# Shaping a minibinder for a Prevotellaceae PKD domain-containing protein

Our starting design is a 92-residue helical minibinder, set against a PKD domain-containing protein from Prevotellaceae, possibly just one domain of it.

Target: MTIDFDFTVAINDIAPGTVSIINKSKGGSQYEWTFEGGIPSTSNQQHPGTITFADGGEHKIHLRVFNGSKYEERTKTLTLQPPIQADF

Starting design: QNQLYYLSKEAQQLFSKKSSKIMNKWDEQDGDLEKAAIFINHAWSLFQRLAAKSEKLAEKFAEKLEKAAETNIKGMSEKELEKLAQEIAKQI

Predicted structure:
Amino acid sequence: MTIDFDFTVAINDIAPGTVSIINKSKGGSQYEWTFEGGIPSTSNQQHPGTITFADGGEHKIHLRVFNGSKYEERTKTLTLQPPIQADF
Amino acid sequence: QNQLYYLSKEAQQLFSKKSSKIMNKWDEQDGDLEKAAIFINHAWSLFQRLAAKSEKLAEKFAEKLEKAAETNIKGMSEKELEKLAQEIAKQI
């Protein structure tokens, strides 16, 4: 069982920071996600989809991957820039 | 007034749920997950623009997007996927 994930940032529109989660984990049967400051803030899906954060700055993304009663876990920090608004 | 675009938490959760289903379906077909994320990013931009007019229209867009992803679209290029999302948005 291996645990890893990445995310992509969609920043071209004037939304809060939004990422698509890419779960690269192998050999898991159950997943627990926590997205600090995110909408949604948790997920139990293998592929949780997009997570939207209202604020810039640091957000901790935590994943726990289960294989039966055993699990591995990993936390990554997502740092988002505040949206840049050019309209004055 | 000049304001940042704002989506309700409900709209954000709706798109998250639909994009989750699209990625699960894509993975089920052995599709490239990074390409799926690029497609979802294009769809997200369109969803936000529609939601600024009406969240009901954005919901309808997300439903059509999910249904289109149920067909085997993993073989399409990134440009073809972007055009697909744009055509669906035009139908709304």

The binder's first helix lies along target Ile39, Pro40, His47, Pro48, Thr50 and Thr52. Its second crosses strand residues Thr8, Thr18, Ser20 and Ile22, with salt bridges to the target's loops at Asp13 and Lys24. All structures and effects here come from computational prediction, not measurement. Each variant is built on, and compared with, the best design so far.

## 1. Y5L+S16K+E34L

Problem: Should we expect Y5L+S16K+E34L to boost binding?

Solution: No, a steep decline is predicted, and the binder finds no reliable placement. Its Ser16 had hydrogen-bonded to the backbone of target Pro48 and Thr50, and its Glu34 had paired with target Lys24. Either loss could matter, while binder Tyr5 had no lasting contact.

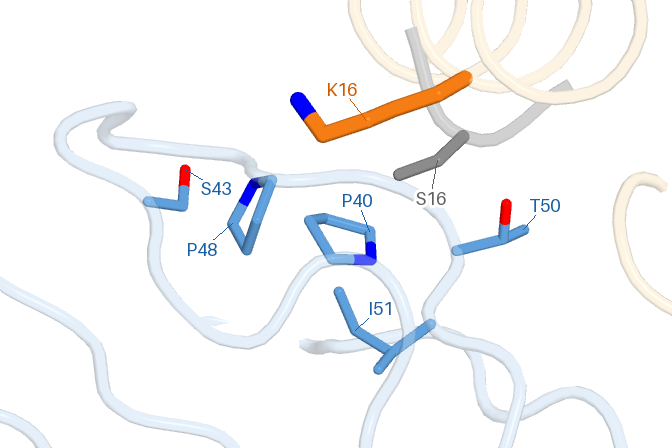
S16K near target Pro40, Pro48 and Thr50, with the old side chain gray, the new one orange and target residues blue. Throughout, dashed lines are the polar contacts of just the one model drawn; the text counts only contacts that most of the models share.

## 2. W44S+S45N+R49N

Problem: Is W44S+S45N+R49N likely to harm binding?

Solution: No, it is likely neutral. Binder Ser44 only grazes target Thr18, and both bonds to target Asp13 disappear, suggesting that they are dispensable. New contacts may compensate: binder Asn45 meets target Ile11, and binder Gln48 hydrogen-bonds to target Thr18.

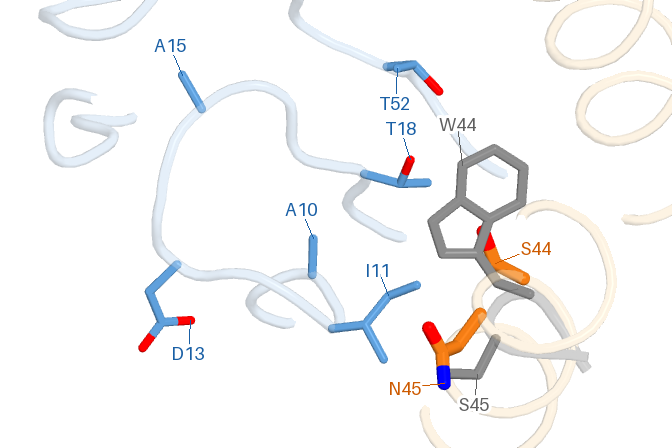
W44S+S45N near target Ile11, Asp13 and Thr18.

## 3. S19T

Problem: How does S19T alter the interaction with the target?

Solution: The predicted interaction is enhanced. Binder Thr19 keeps serine's hydrogen bonds to the backbone and side chain of target Thr50 and now also nestles against it. The added methyl probably improves the fit without costing the hydroxyl. We carry S19T forward.

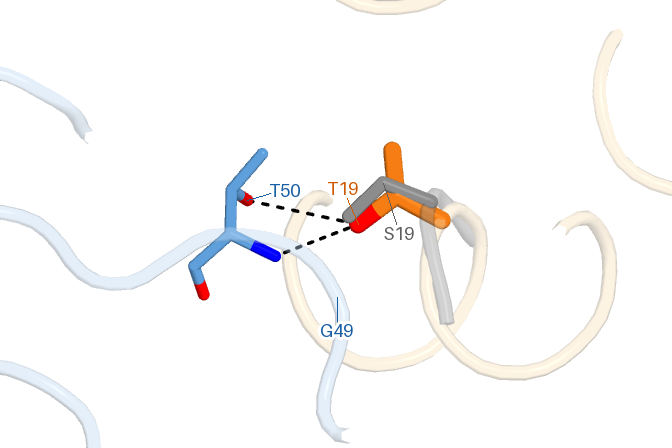
S19T beside target Gly49 and Thr50.

## 4. S16Q

Problem: Is S16Q likely to make the binder stickier?

Solution: No, likely far less sticky. Binder Gln16 rests on target Pro40 and Thr50 and still bonds to the Pro48 backbone, but loses the bond to the Thr50 backbone. Binder Leu4 also leaves target Thr52. These losses may contribute, without clearly explaining so large a drop.

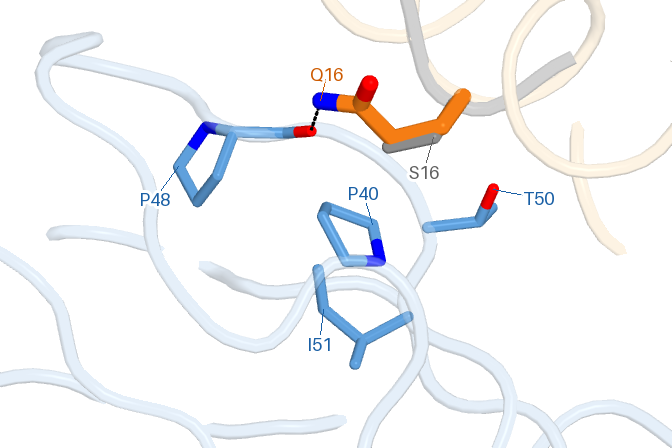
S16Q among target Pro40, Pro48 and Thr50.

## 5. L4Q+S20D+A37Q

Problem: Is L4Q+S20D+A37Q better, worse or a tie?

Solution: Much worse in the prediction, with no dependable docking. Binder Ser20 had hydrogen-bonded to the target's His47 backbone, and aspartate has no hydroxyl to donate. Binder Leu4 also turns polar and Ala37 grows, so the cause is unresolved.

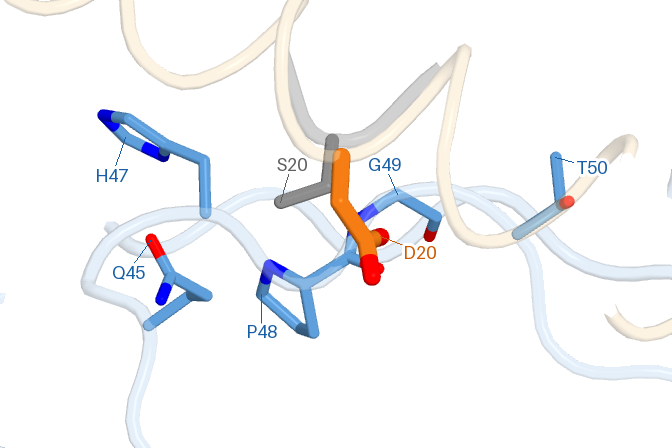
S20D near target His47 and Pro48, with the variant superimposed on the earlier design's pose.

## 6. T19E

Problem: Should we expect T19E to boost binding?

Solution: No, expect a sharp decline, with no trustworthy complex. A long, charged glutamate probably cannot reproduce the short-range hydrogen bonds that serine and threonine both make to target Thr50.

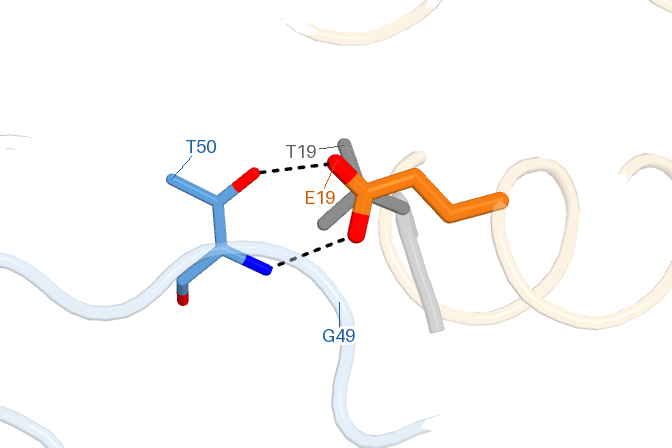
T19E beside target Gly49 and Thr50.

## 7. S16Q+S20T+I88V

Problem: Is S16Q+S20T+I88V likely to harm binding?

Solution: Yes, likely very harmful. Binder Thr20 reaches target Gln45 and bonds to the His47 and Pro48 backbone, but binder Asn24 loses hold of target His47. Binder Gln16 again lacks the bond to target Thr50, and position 88 stays outside the interface. Since S16Q alone already fares badly, we cannot single out S20T.

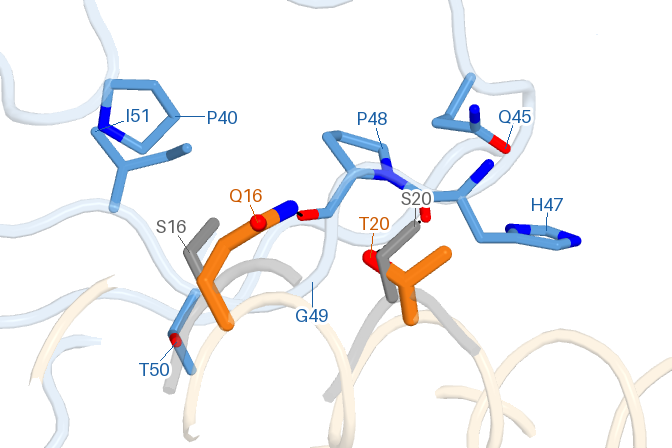
S16Q+S20T near target Pro40, Gln45, His47, Pro48 and Thr50.

## 8. Q3F+L4N+S20T

Problem: How does Q3F+L4N+S20T alter the interaction?

Solution: The modelled interaction is greatly diminished. Binder Asn4 merely brushes target Pro16 and Thr52, where leucine had packed, and Phe3 finds no partner. With Thr20 present, binder Asn24 again leaves target His47, hinting that branching at position 20 shifts the helix.

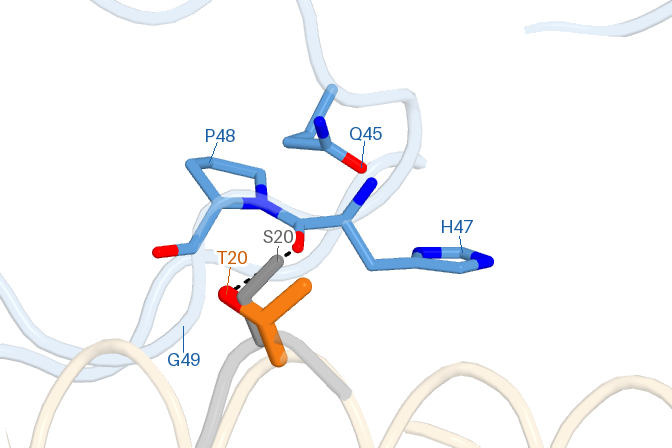
S20T near target Gln45, His47 and Pro48.

## 9. W44F+E66L+I88V

Problem: Is W44F+E66L+I88V likely to make the binder stickier?

Solution: No, likely unchanged. Binder Phe44 covers target Ala10 and Ile11 as well as Thr18, which tryptophan already touched. The loss of binder Asn24's contacts with target His47 may offset this. The other two positions are away from the interface.

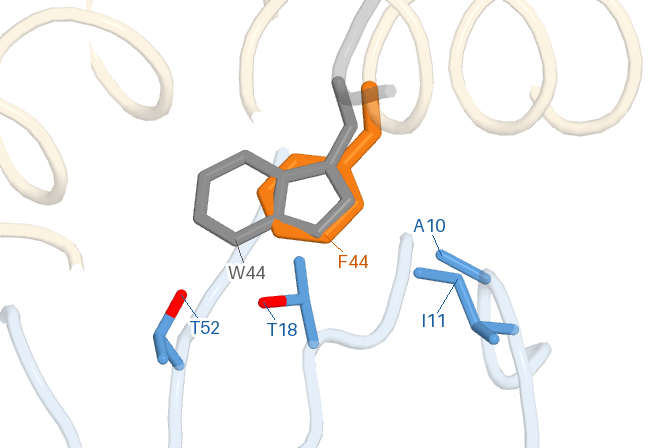
W44F against target Ala10, Ile11 and Thr18.

## 10. Q12V+M23N+A37L

Problem: Is Q12V+M23N+A37L better, worse or a tie?

Solution: Worse, by prediction. Binder Val12 adds a contact with target Ile39, Asn23 stays on target His47, and Leu37 meets target Ser20. However, binder Leu4 pulls away and Ser16 loses its bond to the target's Pro48 backbone. Local gains may be unsettling the first helix.

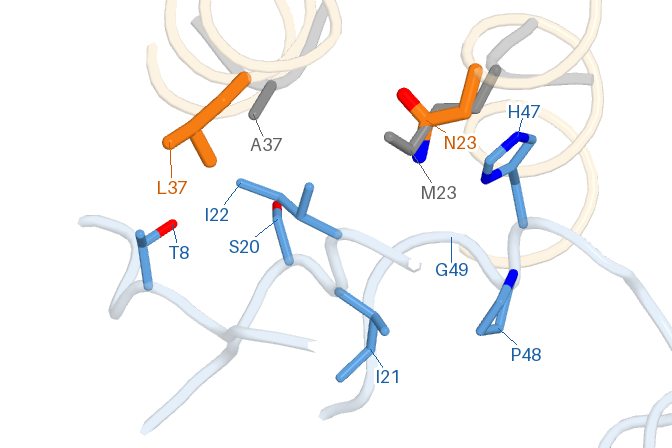
M23N+A37L near target Ser20, Ile22 and His47.

## 11. W44F

Problem: Should we expect W44F alone to boost binding?

Solution: No, expect little change. The phenyl ring again spreads over target Ala10, Ile11 and Thr18, while binder Leu4 slips off target Thr52. This patch appears tolerant, and wider coverage alone brings no predicted gain.

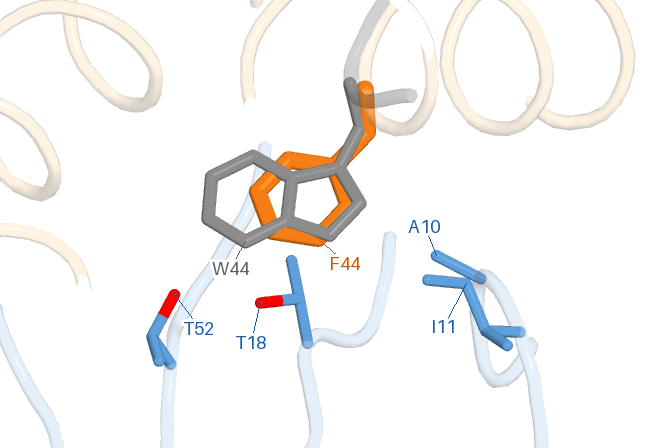
W44F beside target Ala10, Ile11 and Thr18.

## 12. S20N

Problem: Is S20N likely to harm binding?

Solution: Yes, likely severely. Binder Asn20 keeps the bond to the target's His47 backbone but no longer sits against Pro48. Binder Ser16 leaves target Pro40, and binder Asn24 loses its own bond to His47. The site seems too tight for anything larger than serine.

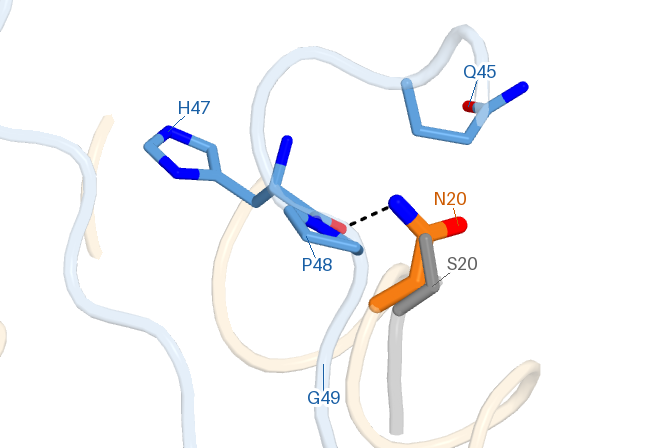
S20N near target His47 and Pro48.

## 13. L4A+Q12N+S16A

Problem: How does L4A+Q12N+S16A alter the interaction?

Solution: The predicted interaction is diminished. Binder Ala16 still touches target Pro40, but without a hydroxyl it loses both backbone bonds, and Ala4 gives up leucine's packing. Binder Asn12's new hydrogen bond to target Thr52 apparently does not make up the difference.

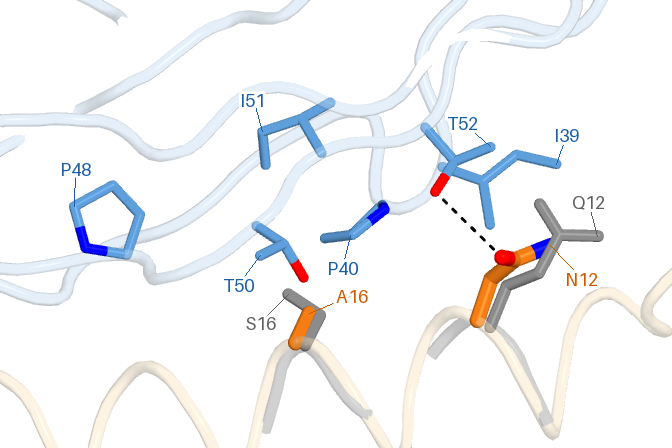
S16A+Q12N near target Ile39, Pro40, Pro48, Thr50 and Thr52.

## 14. Q1M+T19I+D27S

Problem: Is Q1M+T19I+D27S likely to make the binder stickier?

Solution: No, likely much less sticky, and its placement becomes uncertain. Isoleucine branches like threonine but cannot hydrogen-bond to target Thr50 through its side chain. Binder Asp27, which had bonded to target Gln46 and His47, is also replaced, so either substitution could be responsible.

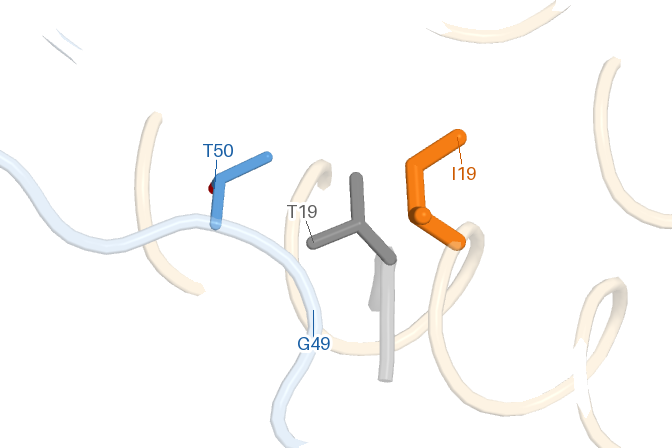
T19I beside target Gly49 and Thr50.

## 15. L14F+S16Q+W44F

Problem: Is L14F+S16Q+W44F better, worse or a tie?

Solution: Better, the prediction says. Binder Gln16 and Phe44 make the same contacts as before, and Phe14 makes no lasting one. Binder Tyr6 replaces Leu4 on target Pro16, and binder Gln12 gains target Ile39. Alone, S16Q was very damaging and W44F neutral, so the combination seems to matter, though the contacts do not show why. We carry all three forward.

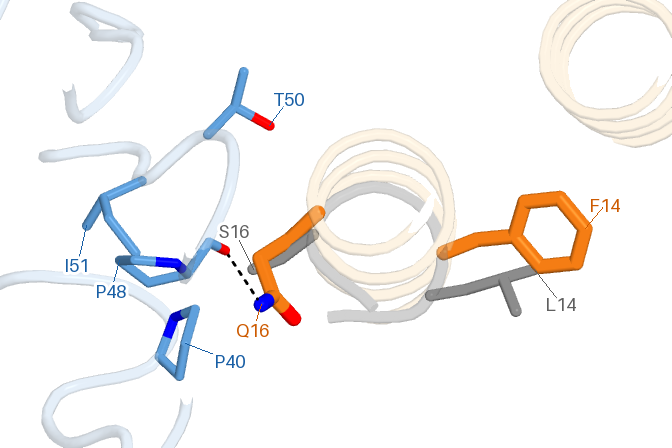
S16Q+L14F, with target Pro40, Pro48 and Thr50.

## 16. L4N

Problem: Should we expect L4N to boost binding?

Solution: No, expect a decline. Binder Leu4 has no persistent target contact here, and Asn4 only skims target Ile14. Yet binder Tyr6, Asn24 and Phe44 lose packing against target Pro16, His47 and Ala10, respectively. Leucine may help position the binder indirectly.

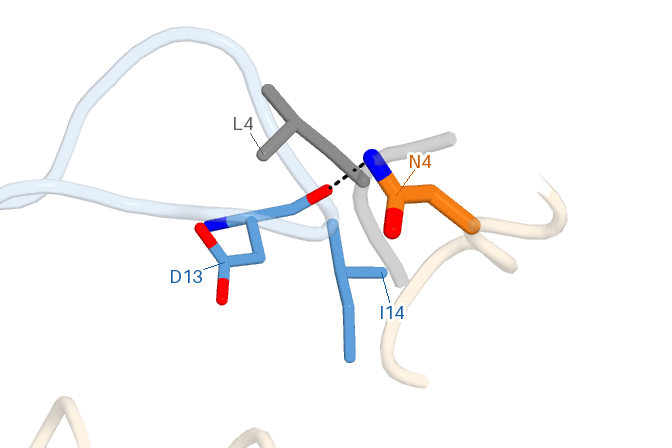
L4N near target Asp13 and Ile14.

## What this target wants

The best design overall is variant 15, which carries L14F+S16Q+S19T+W44F. It has a confidently modelled interface and is predicted to bind better than the start.

Final design: QNQLYYLSKEAQQFFQKKTSKIMNKWDEQDGDLEKAAIFINHAFSLFQRLAAKSEKLAEKFAEKLEKAAETNIKGMSEKELEKLAQEIAKQI

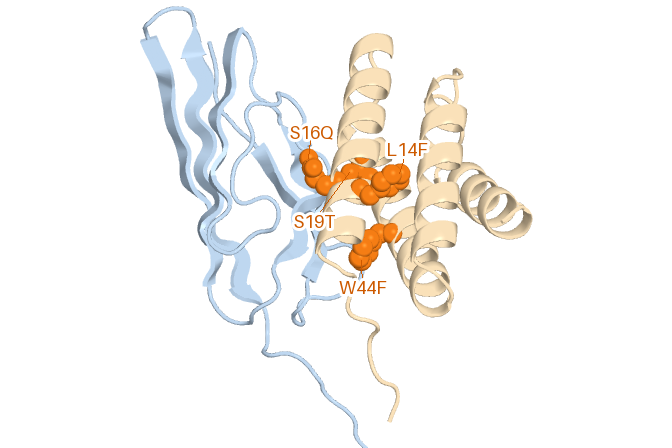
The final complex, with the target pale blue, the binder pale orange and side chains that differ from the start as orange spheres.

The predictions favor a close fit between the binder's first helix and the target's His47 to Thr50 stretch. They prefer small hydroxyl side chains there: threonine at binder position 19 and serine at 20. Position 16 suits a hydrogen-bond donor, either serine or, in the company of Phe14 and Phe44, glutamine. Binder Met23, Asn24 and Asp27 gather around target His47, and leucine remains preferred at binder position 4.

The far end of the second helix looks more forgiving. Either tryptophan or phenylalanine serves at position 44, and the bonds to target Asp13 appear optional.

The predictions argue against glutamate at 19, asparagine at 20 and asparagine at 4. Every combination that put a charge at 16 or 20, enlarged 20, or removed the hydroxyl at 19 also fared poorly.